The starting design was a 112-residue nanobody modelled against a DUF223 domain-containing protein from malvids.

Target: MSPEESDKLLESMFGREDWEFERIICNADLDQKGDIIVLVDEVKKYIAPGLKKKEVQDLENGKPIDILLFDEDFKAFYKLKLNFSRPYFLLCDTTLFYDNKKLTVGRRLGFRYEPCFAMLVVKSLN

Starting binder: EVQLVESGGGLVQAGGSLRLSCVASGITGSLTNLAWYRQPPGNERDWVATIYEEIQLYADSVKGRFTVSRDNAKNTLYLQMNSLEPEDTATYYCWDTARNIWGQGTLVTVSS

A model of the two together, with the target as the first chain:
Amino acid sequence: MSPEESDKLLESMFGREDWEFERIICNADLDQKGDIIVLVDEVKKYIAPGLKKKEVQDLENGKPIDILLFDEDFKAFYKLKLNFSRPYFLLCDTTLFYDNKKLTVGRRLGFRYEPCFAMLVVKSLN
Amino acid sequence: EVQLVESGGGLVQAGGSLRLSCVASGITGSLTNLAWYRQPPGNERDWVATIYEEIQLYADSVKGRFTVSRDNAKNTLYLQMNSLEPEDTATYYCWDTARNIWGQGTLVTVSS
């Protein structure tokens, strides 16, 4: 896929409302390192099918994998880590995302995984 | 320590072109995650373009007329603006999202 075709595909996804899972930011999210919880079922259904074999093995062995986050509101990219931390998965390295998006308690976030880009897309829903 | 400085703004007639530059100083890493925003007089900042590695994204209002690019050797982000319209009048800002740093802005005025 050429760079121009990739950029057009990304842009064609703007404005979609078919979010796969949601998080509502709470005090616990802000009080810790700002890691974002993703449920095992959400990873299994929406993210894992698009992962490489090595990435799945790394997660099973307790090793974080790289995952890209795209903020559709600010059109900004963040390099995060996805890690299994029983009984949940965690999106880590989120400090810059929290700061740039100015996340506060009660913010509702929608997430969608785009396997073509190994990327979570996020948008504020409120 | 990192600072972004925009330049290249000015007065131009509708249909004209300008090239904006955003020079980064104090960098200890690469410039990989950068954006242009603009603030029209009396309005909020609007997204214009994003460059992330080899990905280039544009707002619908500028698509086909503006081109974002980067010269890593010079630590410089560019915005080539063609076919300018009066509605493009704004202060243009560059943003390094990886460091959450904004430039001071450069004014572009497009006259009819």
């Amino acid at each position: 896929m050429s760079p121009e075709e990739s950029d057009k595909l990304l842009e064609s996804m703007f404005g979609r409302e078919d979010w796969e899972f949601e998080r509502i930011i709470c005090n616990a999210d802000l009080d810790q390192k700002g890691d974002i919880i993703v449920l095992v079922d959400e990873v299994k259904k929406y993210i894992a099918p698009g992962l490489k074999k090595k990435e799945v093995q790394d997660l099973e062995n307790g090793k974080p994998i790289d995952i890209l986050l795209f903020d559709e509101d600010f059109k900004a990219f963040y390099k995060l880590k996805l890690n299994f931390s029983r009984p949940y998965f965690l999106l880590c390295d989120t400090t810059l995302f929290y700061d740039n998006k100015k996340l506060t308690v009660g913010r509702r976030l929608g997430f969608r995984y785009e396997p073509c880009f190994a990327m979570l897309v996020v948008k504020s829903l409120n | 320590e990192v600072q972004l400085v925009e330049s290249g703004g000015g007065l131009v007639q509708a249909g004209g072109s300008l090239r904006l530059s955003c020079v980064a100083s104090g960098i200890t890493g690469s410039l990989t995650n950068l954006a242009w925003y603009r603030q029209p007089p009396g309005n909020e900042r609007d997204w214009v373009a994003t460059i992330y590695e080899e990905i280039q994204l544009y707002a619908d209002s500028v698509k086909g007329r503006f081109t974002v690019s980067r010269d890593n050797a010079k630590n410089t982000l560019y915005l080539q603006m063609n076919s300018l319209e009066p509605e493009d009048t704004a202060t243009y800002y560059c943003w390094d999202t990886a460091r959450n740093i904004w430039g001071q802005g450069t004014l572009v005025t497009v006259s009819s």

All structures and outcomes were computed, and none was confirmed by experiment. Residues were numbered sequentially along each chain, not by an antibody scheme.

The binder's Asn33, Tyr37 and Thr50 hydrogen-bonded to the backbone of target Phe77, Phe74 and Lys75, respectively. In CDR2, Tyr52, Ile55 and Leu57 gathered around target Phe77, while Glu53 formed a salt bridge with target Lys79. In CDR3, Trp95 and Thr97 rested on target Ala76. This design was the first reference, the best design so far, from which each mutant was made.

## Mutant 1: position 97

Changing threonine 97 to valine brought a predicted gain in complex formation. Valine kept the contact with target Ala76 and the backbone hydrogen bond to target Asn100, and added packing on target Tyr78, although binder Asn33 stopped packing on target Phe77. A methyl in place of a hydroxyl probably suited this nonpolar patch. The mutant became the reference.

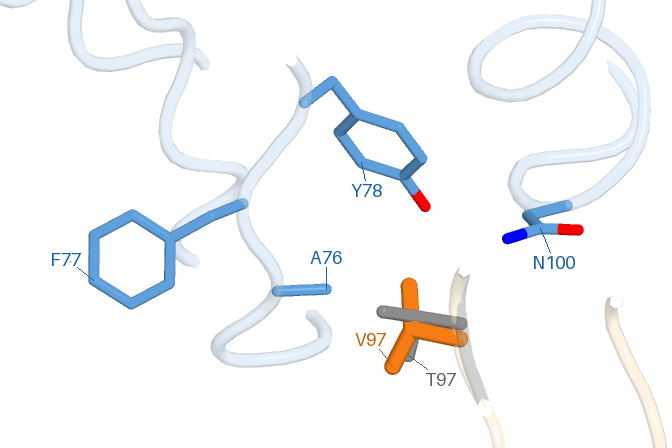
Threonine 97 (gray) to valine (orange), with target Ala76, Phe77, Tyr78 and Asn100 in blue. In every panel, a dashed line is a polar contact in that particular model; the text follows the consensus of the predictions, so the two can differ.

## Mutant 2: position 95

The tryptophan 95 to tyrosine mutant, modelled with the target, seemed a much weaker binder. Tryptophan had lain against target Phe74, Ala76 and Asn100, whereas the mutant could not be placed reliably. The smaller ring may have been unable to span that surface.

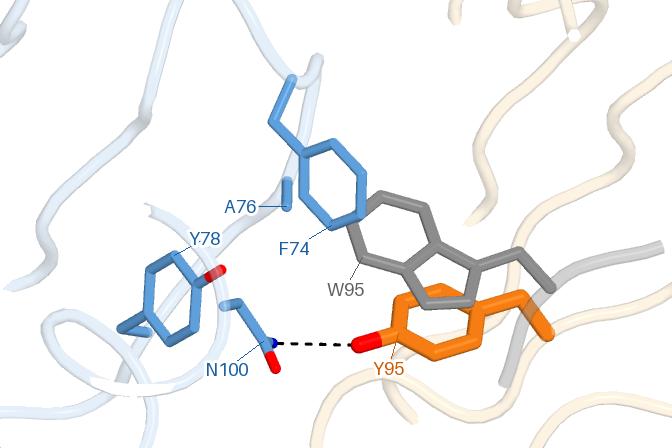
Tryptophan 95 to tyrosine, with target Phe74, Ala76, Tyr78 and Asn100.

## Mutant 3: positions 52 and 56

The binder was modified by changing tyrosine 52 to phenylalanine and glutamine 56 to arginine, and its predicted affinity rose. Phe52 retained target Leu68 and Phe77 and also reached Lys79. Arg56 kept the backbone hydrogen bond to target Asp7, whose negative charge it may have complemented. Neither change could be credited alone, and both entered the reference.

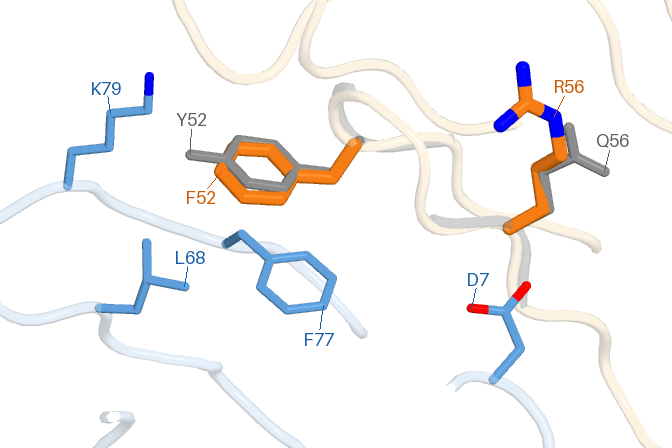
Tyrosine 52 to phenylalanine and glutamine 56 to arginine, with target Asp7, Leu68, Phe77 and Lys79.

## Mutant 4: position 33

Once asparagine 33 was changed to phenylalanine, the binder was expected to bind far more loosely. This CDR1 asparagine had hydrogen-bonded to the backbone of target Phe77. No dependable pose emerged, plausibly because the ring was bulky and could not make that bond.

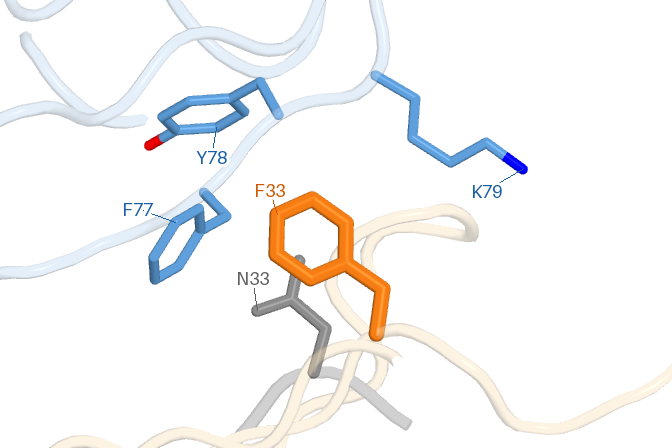
Asparagine 33 to phenylalanine, with target Phe77, Tyr78 and Lys79.

## Mutant 5: positions 52 and 54

Checked in silico, phenylalanine 52 to tryptophan with glutamate 54 to asparagine looked like a large downgrade. Trp52 held target Leu68 and Phe77 but lost Lys79, and binder Ile55 came away from Phe77. Position 54 only grazed target Asp7, before and after. The larger ring may have crowded its neighbours, though the changes were not separated.

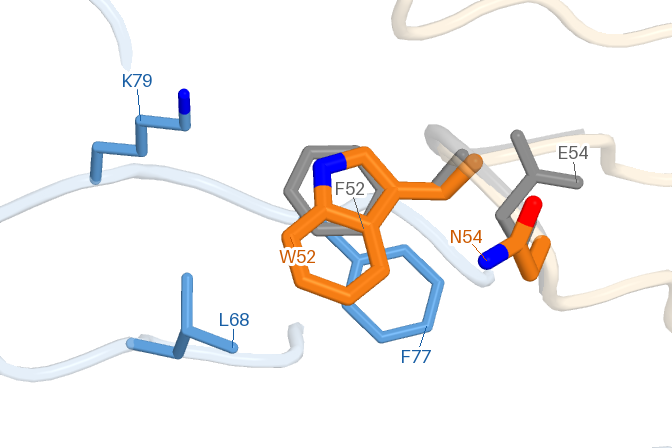
Phenylalanine 52 to tryptophan and glutamate 54 to asparagine, with target Leu68, Phe77 and Lys79.

## Mutant 6: positions 52 and 56

According to the model, phenylalanine 52 to threonine with arginine 56 to histidine likely diminished binding greatly. Phe52 had covered target Leu68, Phe77 and Lys79, and Arg56 had made a backbone hydrogen bond to target Asp7. The mutant found no convincing placement, perhaps through losing the ring, the charge or both.

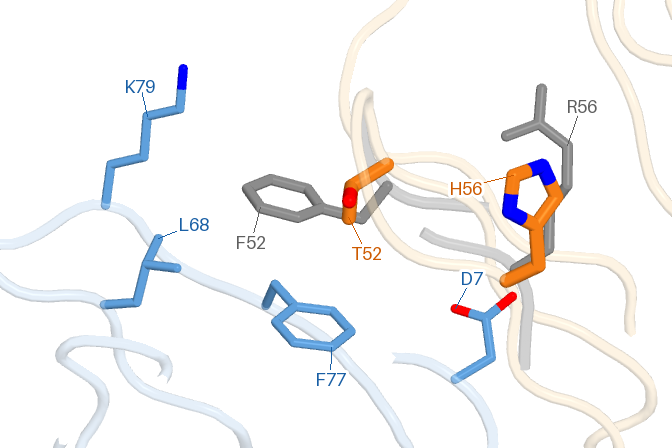
Phenylalanine 52 to threonine and arginine 56 to histidine, with target Asp7, Leu68, Phe77 and Lys79.

## Mutant 7: positions 55 and 98

Changing isoleucine 55 to phenylalanine and alanine 98 to aspartate gave a computed gain in binding. Isoleucine had touched target Leu10 and Phe77, and the ring extended this to Ser6 and Phe117. Position 98 still only brushed target Leu96. Fuller packing was a plausible reason, but neither change was isolated. Both were carried into the reference.

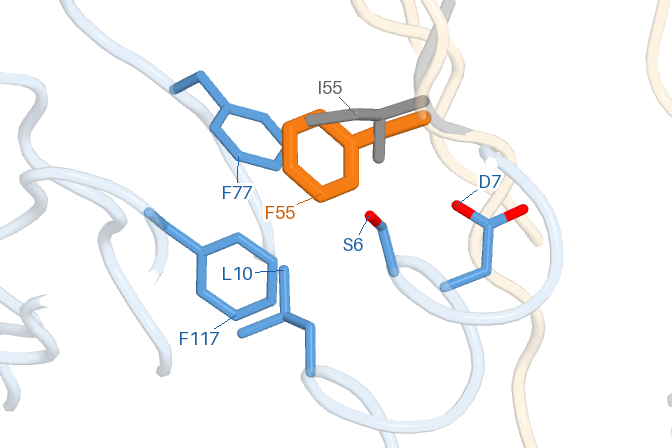
Isoleucine 55 to phenylalanine, with target Ser6, Leu10, Phe77 and Phe117.

## Mutant 8: position 57

In the modelled complex, the leucine 57 to glycine mutant appeared a far weaker binder. Leucine had nestled among target Asp7, Leu10, Glu11, Phe70 and Phe77, while glycine scarcely reached Glu11. Binder Phe55 traded target Phe117 for Asp7 and Glu11, and binder Val97 lost its backbone bond to target Asn100. Removing the side chain probably left a cavity that unsettled the interface.

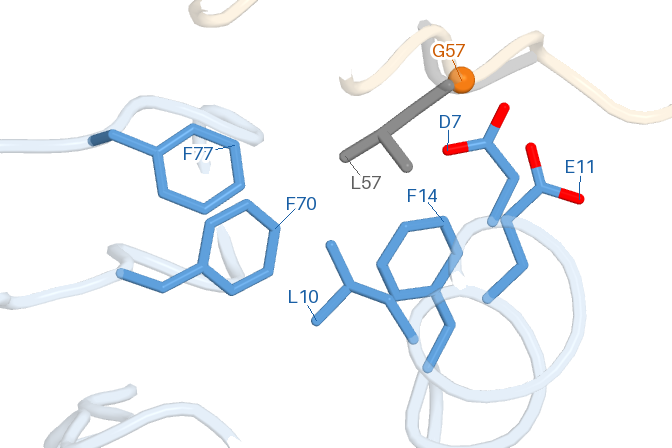
Leucine 57 to glycine, with target Asp7, Leu10, Glu11, Phe70 and Phe77.

## Mutant 9: positions 50 and 55

With threonine 50 changed to isoleucine and phenylalanine 55 to serine, predicted affinity fell sharply. Ile50 kept target Phe77 and gained Leu68 but gave up the hydrogen bond to the Lys75 backbone, while Ser55 made no lasting contact. The binder shifted, bringing its Val97 onto target Phe77 but parting its Trp47 from target Phe14, and its Phe52 and Glu53 from target Lys79. Either change could have been responsible.

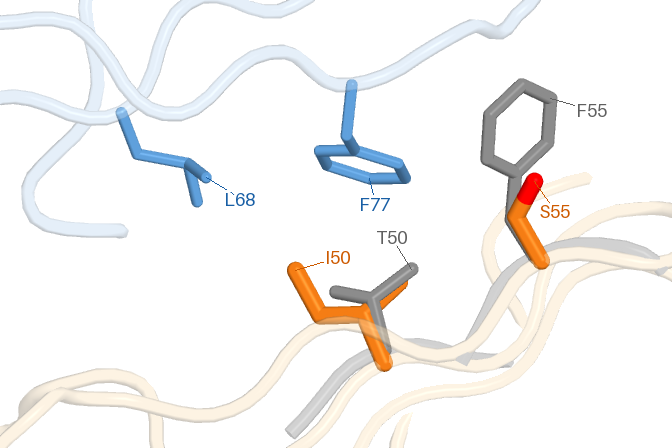
Threonine 50 to isoleucine and phenylalanine 55 to serine, with target Leu68 and Phe77 and the old binder laid onto the new pose.

## Mutant 10: position 54

Once glutamate 54 was changed to threonine, the binder was predicted to bind about as before. Glutamate had skimmed target Pro3 and Asp7, and threonine settled against Pro3. That contact was apparently too peripheral to matter, and the reference kept Glu54.

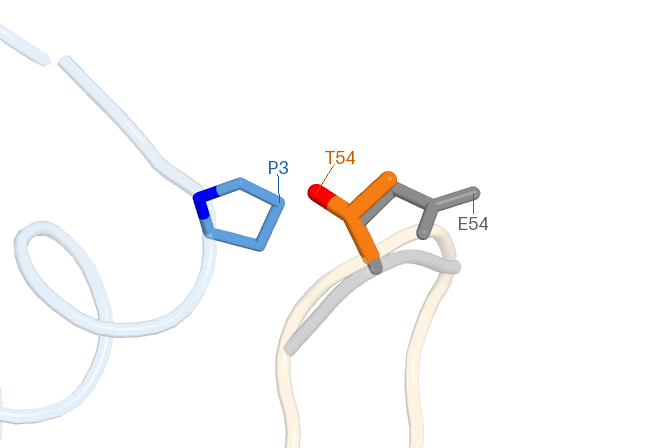
Glutamate 54 to threonine, with target Pro3.

## Mutant 11: position 33

Tested computationally, asparagine 33 to valine looked like a severe downgrade. No trustworthy pose remained. Valine is close to asparagine in size, so the missing hydrogen bond to the backbone of target Phe77 seemed a likelier cause than bulk alone.

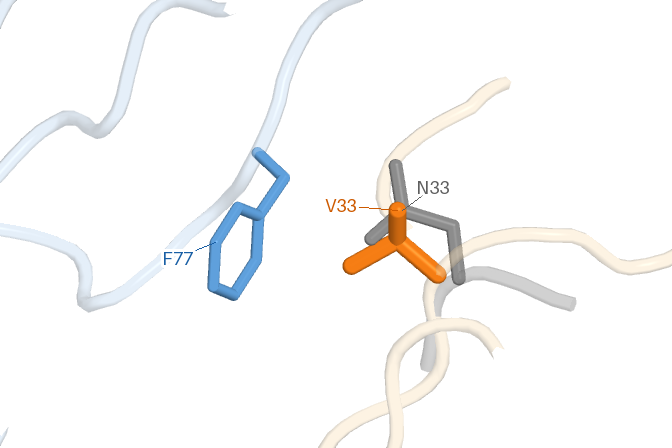
Asparagine 33 to valine, laid onto the earlier design's pose beside target Phe77.

## Mutant 12: positions 52 and 55

The model suggested that phenylalanine 52 to lysine with phenylalanine 55 to valine greatly weakened binding. Lys52 retained only target Phe77, and Val55 only target Leu10. Binder Trp47, Glu53 and Leu57 also lost their respective contacts with target Phe14, Lys79 and Asp7. Removing both rings probably left too little nonpolar surface in CDR2.

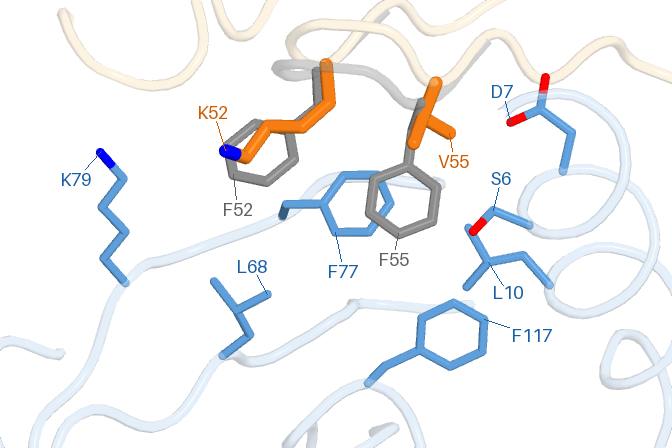
Phenylalanine 52 to lysine and phenylalanine 55 to valine, with target Leu10, Leu68, Phe77, Lys79 and Phe117.

## Mutant 13: positions 53 and 95

Changing glutamate 53 to glutamine and tryptophan 95 to leucine brought a large predicted loss in complex formation. Neutral Gln53 lost the salt bridge to target Lys79, and Leu95 held none of tryptophan's contacts steadily. Binder Trp47 and Val97 left target Phe14 and Ala76, respectively, and binder Tyr58 lost its backbone bond to target Glu11. This fitted a need for tryptophan but left the salt bridge's own worth unknown.

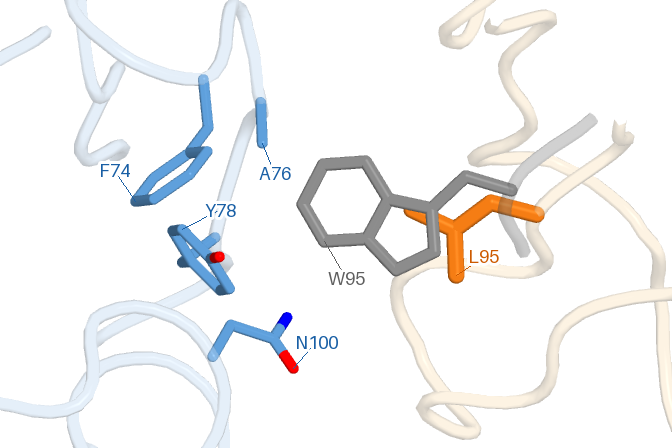
Tryptophan 95 to leucine, with target Phe74, Ala76, Tyr78 and Asn100.

## Mutant 14: positions 52 and 98

Modelled with the target, the mutant combining phenylalanine 52 to tyrosine and aspartate 98 to asparagine seemed little different as a binder. Tyr52 kept target Leu68 and Phe77 but not Lys79, and position 98 remained at the fringe of target Leu96. Unless the changes offset each other, either ring sufficed at 52. The reference stayed as it was.

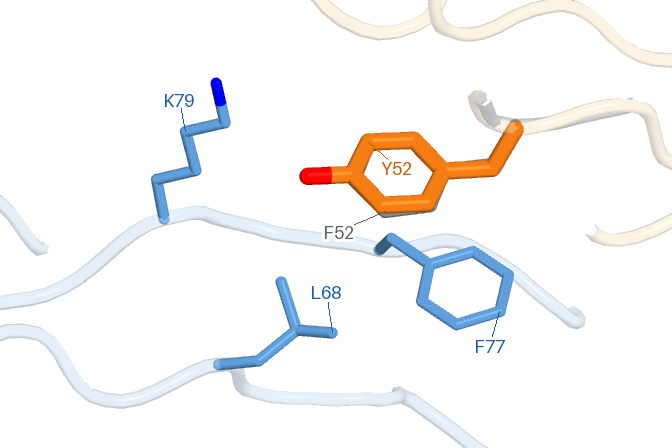
Phenylalanine 52 to tyrosine, with target Leu68, Phe77 and Lys79.

## Mutant 15: position 57

The binder was altered by changing leucine 57 to phenylalanine, and its computed affinity fell steeply. The ring gained target Phe14 and Lys75 while losing Asp7. Meanwhile binder Phe55 lost target Phe77, and binder Val97 its backbone bond to target Asn100. The extra bulk seemingly won local contacts at the expense of the wider fit.

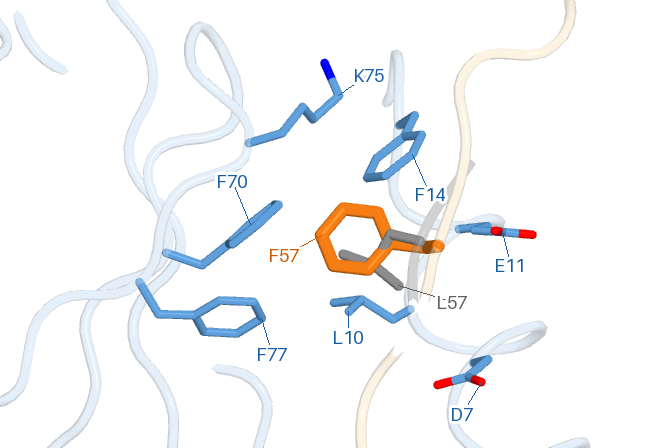
Leucine 57 to phenylalanine, with target Asp7, Phe14, Phe70, Lys75 and Phe77.

## Mutant 16: positions 33 and 52

Once asparagine 33 and phenylalanine 52 were each changed to lysine, much looser binding was predicted. Both original residues had engaged target Phe77, and the mutant had no credible pose. Two long, positive side chains were probably ill suited to a nonpolar patch beside target Lys79.

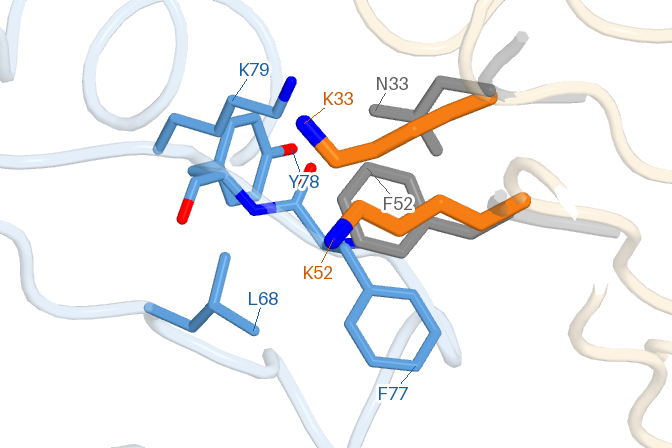
Asparagine 33 to lysine and phenylalanine 52 to lysine, laid onto the earlier design's pose by target Leu68, Phe77, Tyr78 and Lys79.

## Mutant 17: positions 33 and 52

In silico, asparagine 33 to alanine with phenylalanine 52 to glutamate looked like a major downgrade. Ala33 lost the hydrogen bond and hardly met target Phe77, while Glu52 kept Phe77 but lost target Leu68 and Lys79. The missing bond and the reduced packing may both have contributed.

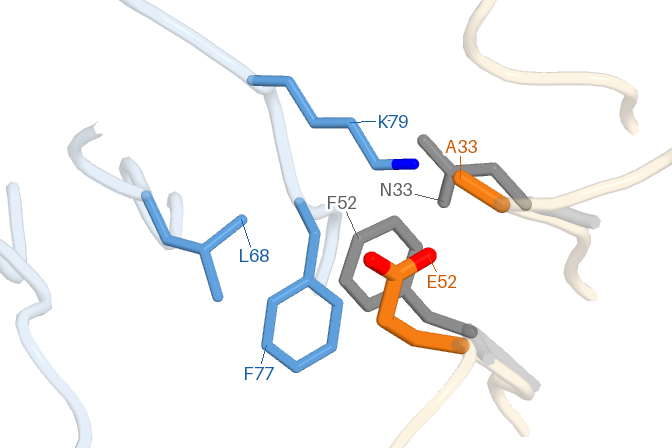
Asparagine 33 to alanine and phenylalanine 52 to glutamate, with target Leu68, Phe77 and Lys79.

## Mutant 18: positions 56 and 57

By the model's account, arginine 56 to aspartate with leucine 57 to aspartate likely reduced binding drastically. The original pair had sat against target Asp7 and Glu11, with leucine also reaching nonpolar residues. The mutant could not be positioned with confidence, plausibly owing to charge repulsion and lost packing.

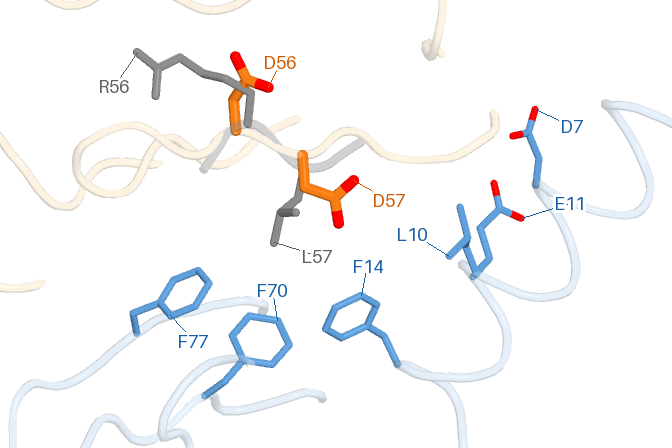
Arginine 56 to aspartate and leucine 57 to aspartate, with target Asp7, Leu10, Glu11, Phe70 and Phe77.

## Mutant 19: positions 33 and 55

Changing asparagine 33 to tyrosine and phenylalanine 55 to tyrosine produced a heavy computed loss in binding. Asn33 had bonded to target Phe77, and Phe55 had packed between target Ser6, Leu10, Phe77 and Phe117. No reliable pose was found, as with phenylalanine at 33, so Tyr55 could not be judged separately.

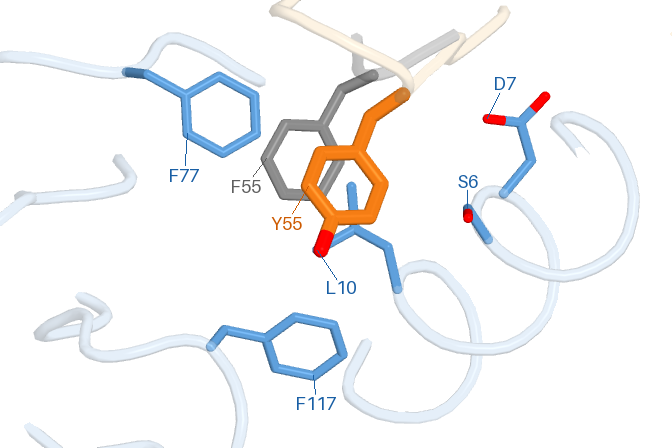
Phenylalanine 55 to tyrosine, with target Ser6, Leu10, Phe77 and Phe117.

## What the predictions favored

The best design was mutant 7, predicted to bind far better than the start, with a confidently modelled interface. It carried threonine 97 to valine, tyrosine 52 to phenylalanine, glutamine 56 to arginine, isoleucine 55 to phenylalanine and alanine 98 to aspartate.

Final binder: EVQLVESGGGLVQAGGSLRLSCVASGITGSLTNLAWYRQPPGNERDWVATIFEEFRLYADSVKGRFTVSRDNAKNTLYLQMNSLEPEDTATYYCWDVDRNIWGQGTLVTVSS

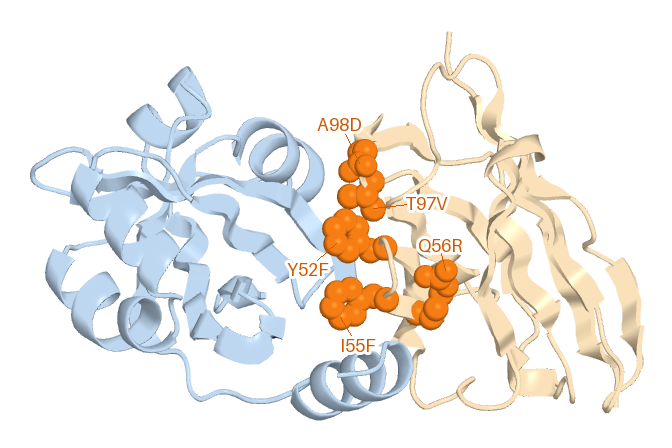
The final complex, with the target pale blue, the binder pale orange and side chains that differ from the start as orange spheres.

The predictions favored a closely fitted nonpolar cluster around target Phe77, built from binder phenylalanine or tyrosine at 52, phenylalanine at 55 and leucine at 57. Over target Ala76, they favored tryptophan at binder position 95 and valine at 97. Among the binder's polar residues, Asn33 appeared especially important, since every mutant replacing it fared far worse. Its Thr50 hydrogen bond and Glu53 salt bridge also persisted, although neither was tested alone, while its positions 54 and 98 seemed tolerant of the few changes tried.

The predictions disfavored shrinking Trp95, replacing Leu57 with something much smaller or larger, and combinations that put tryptophan, threonine or a charge at 52, small residues at 55, or acidic residues opposite target Asp7 and Glu11. Overall, they favored added packing that left the hydrogen bonds of the interface intact.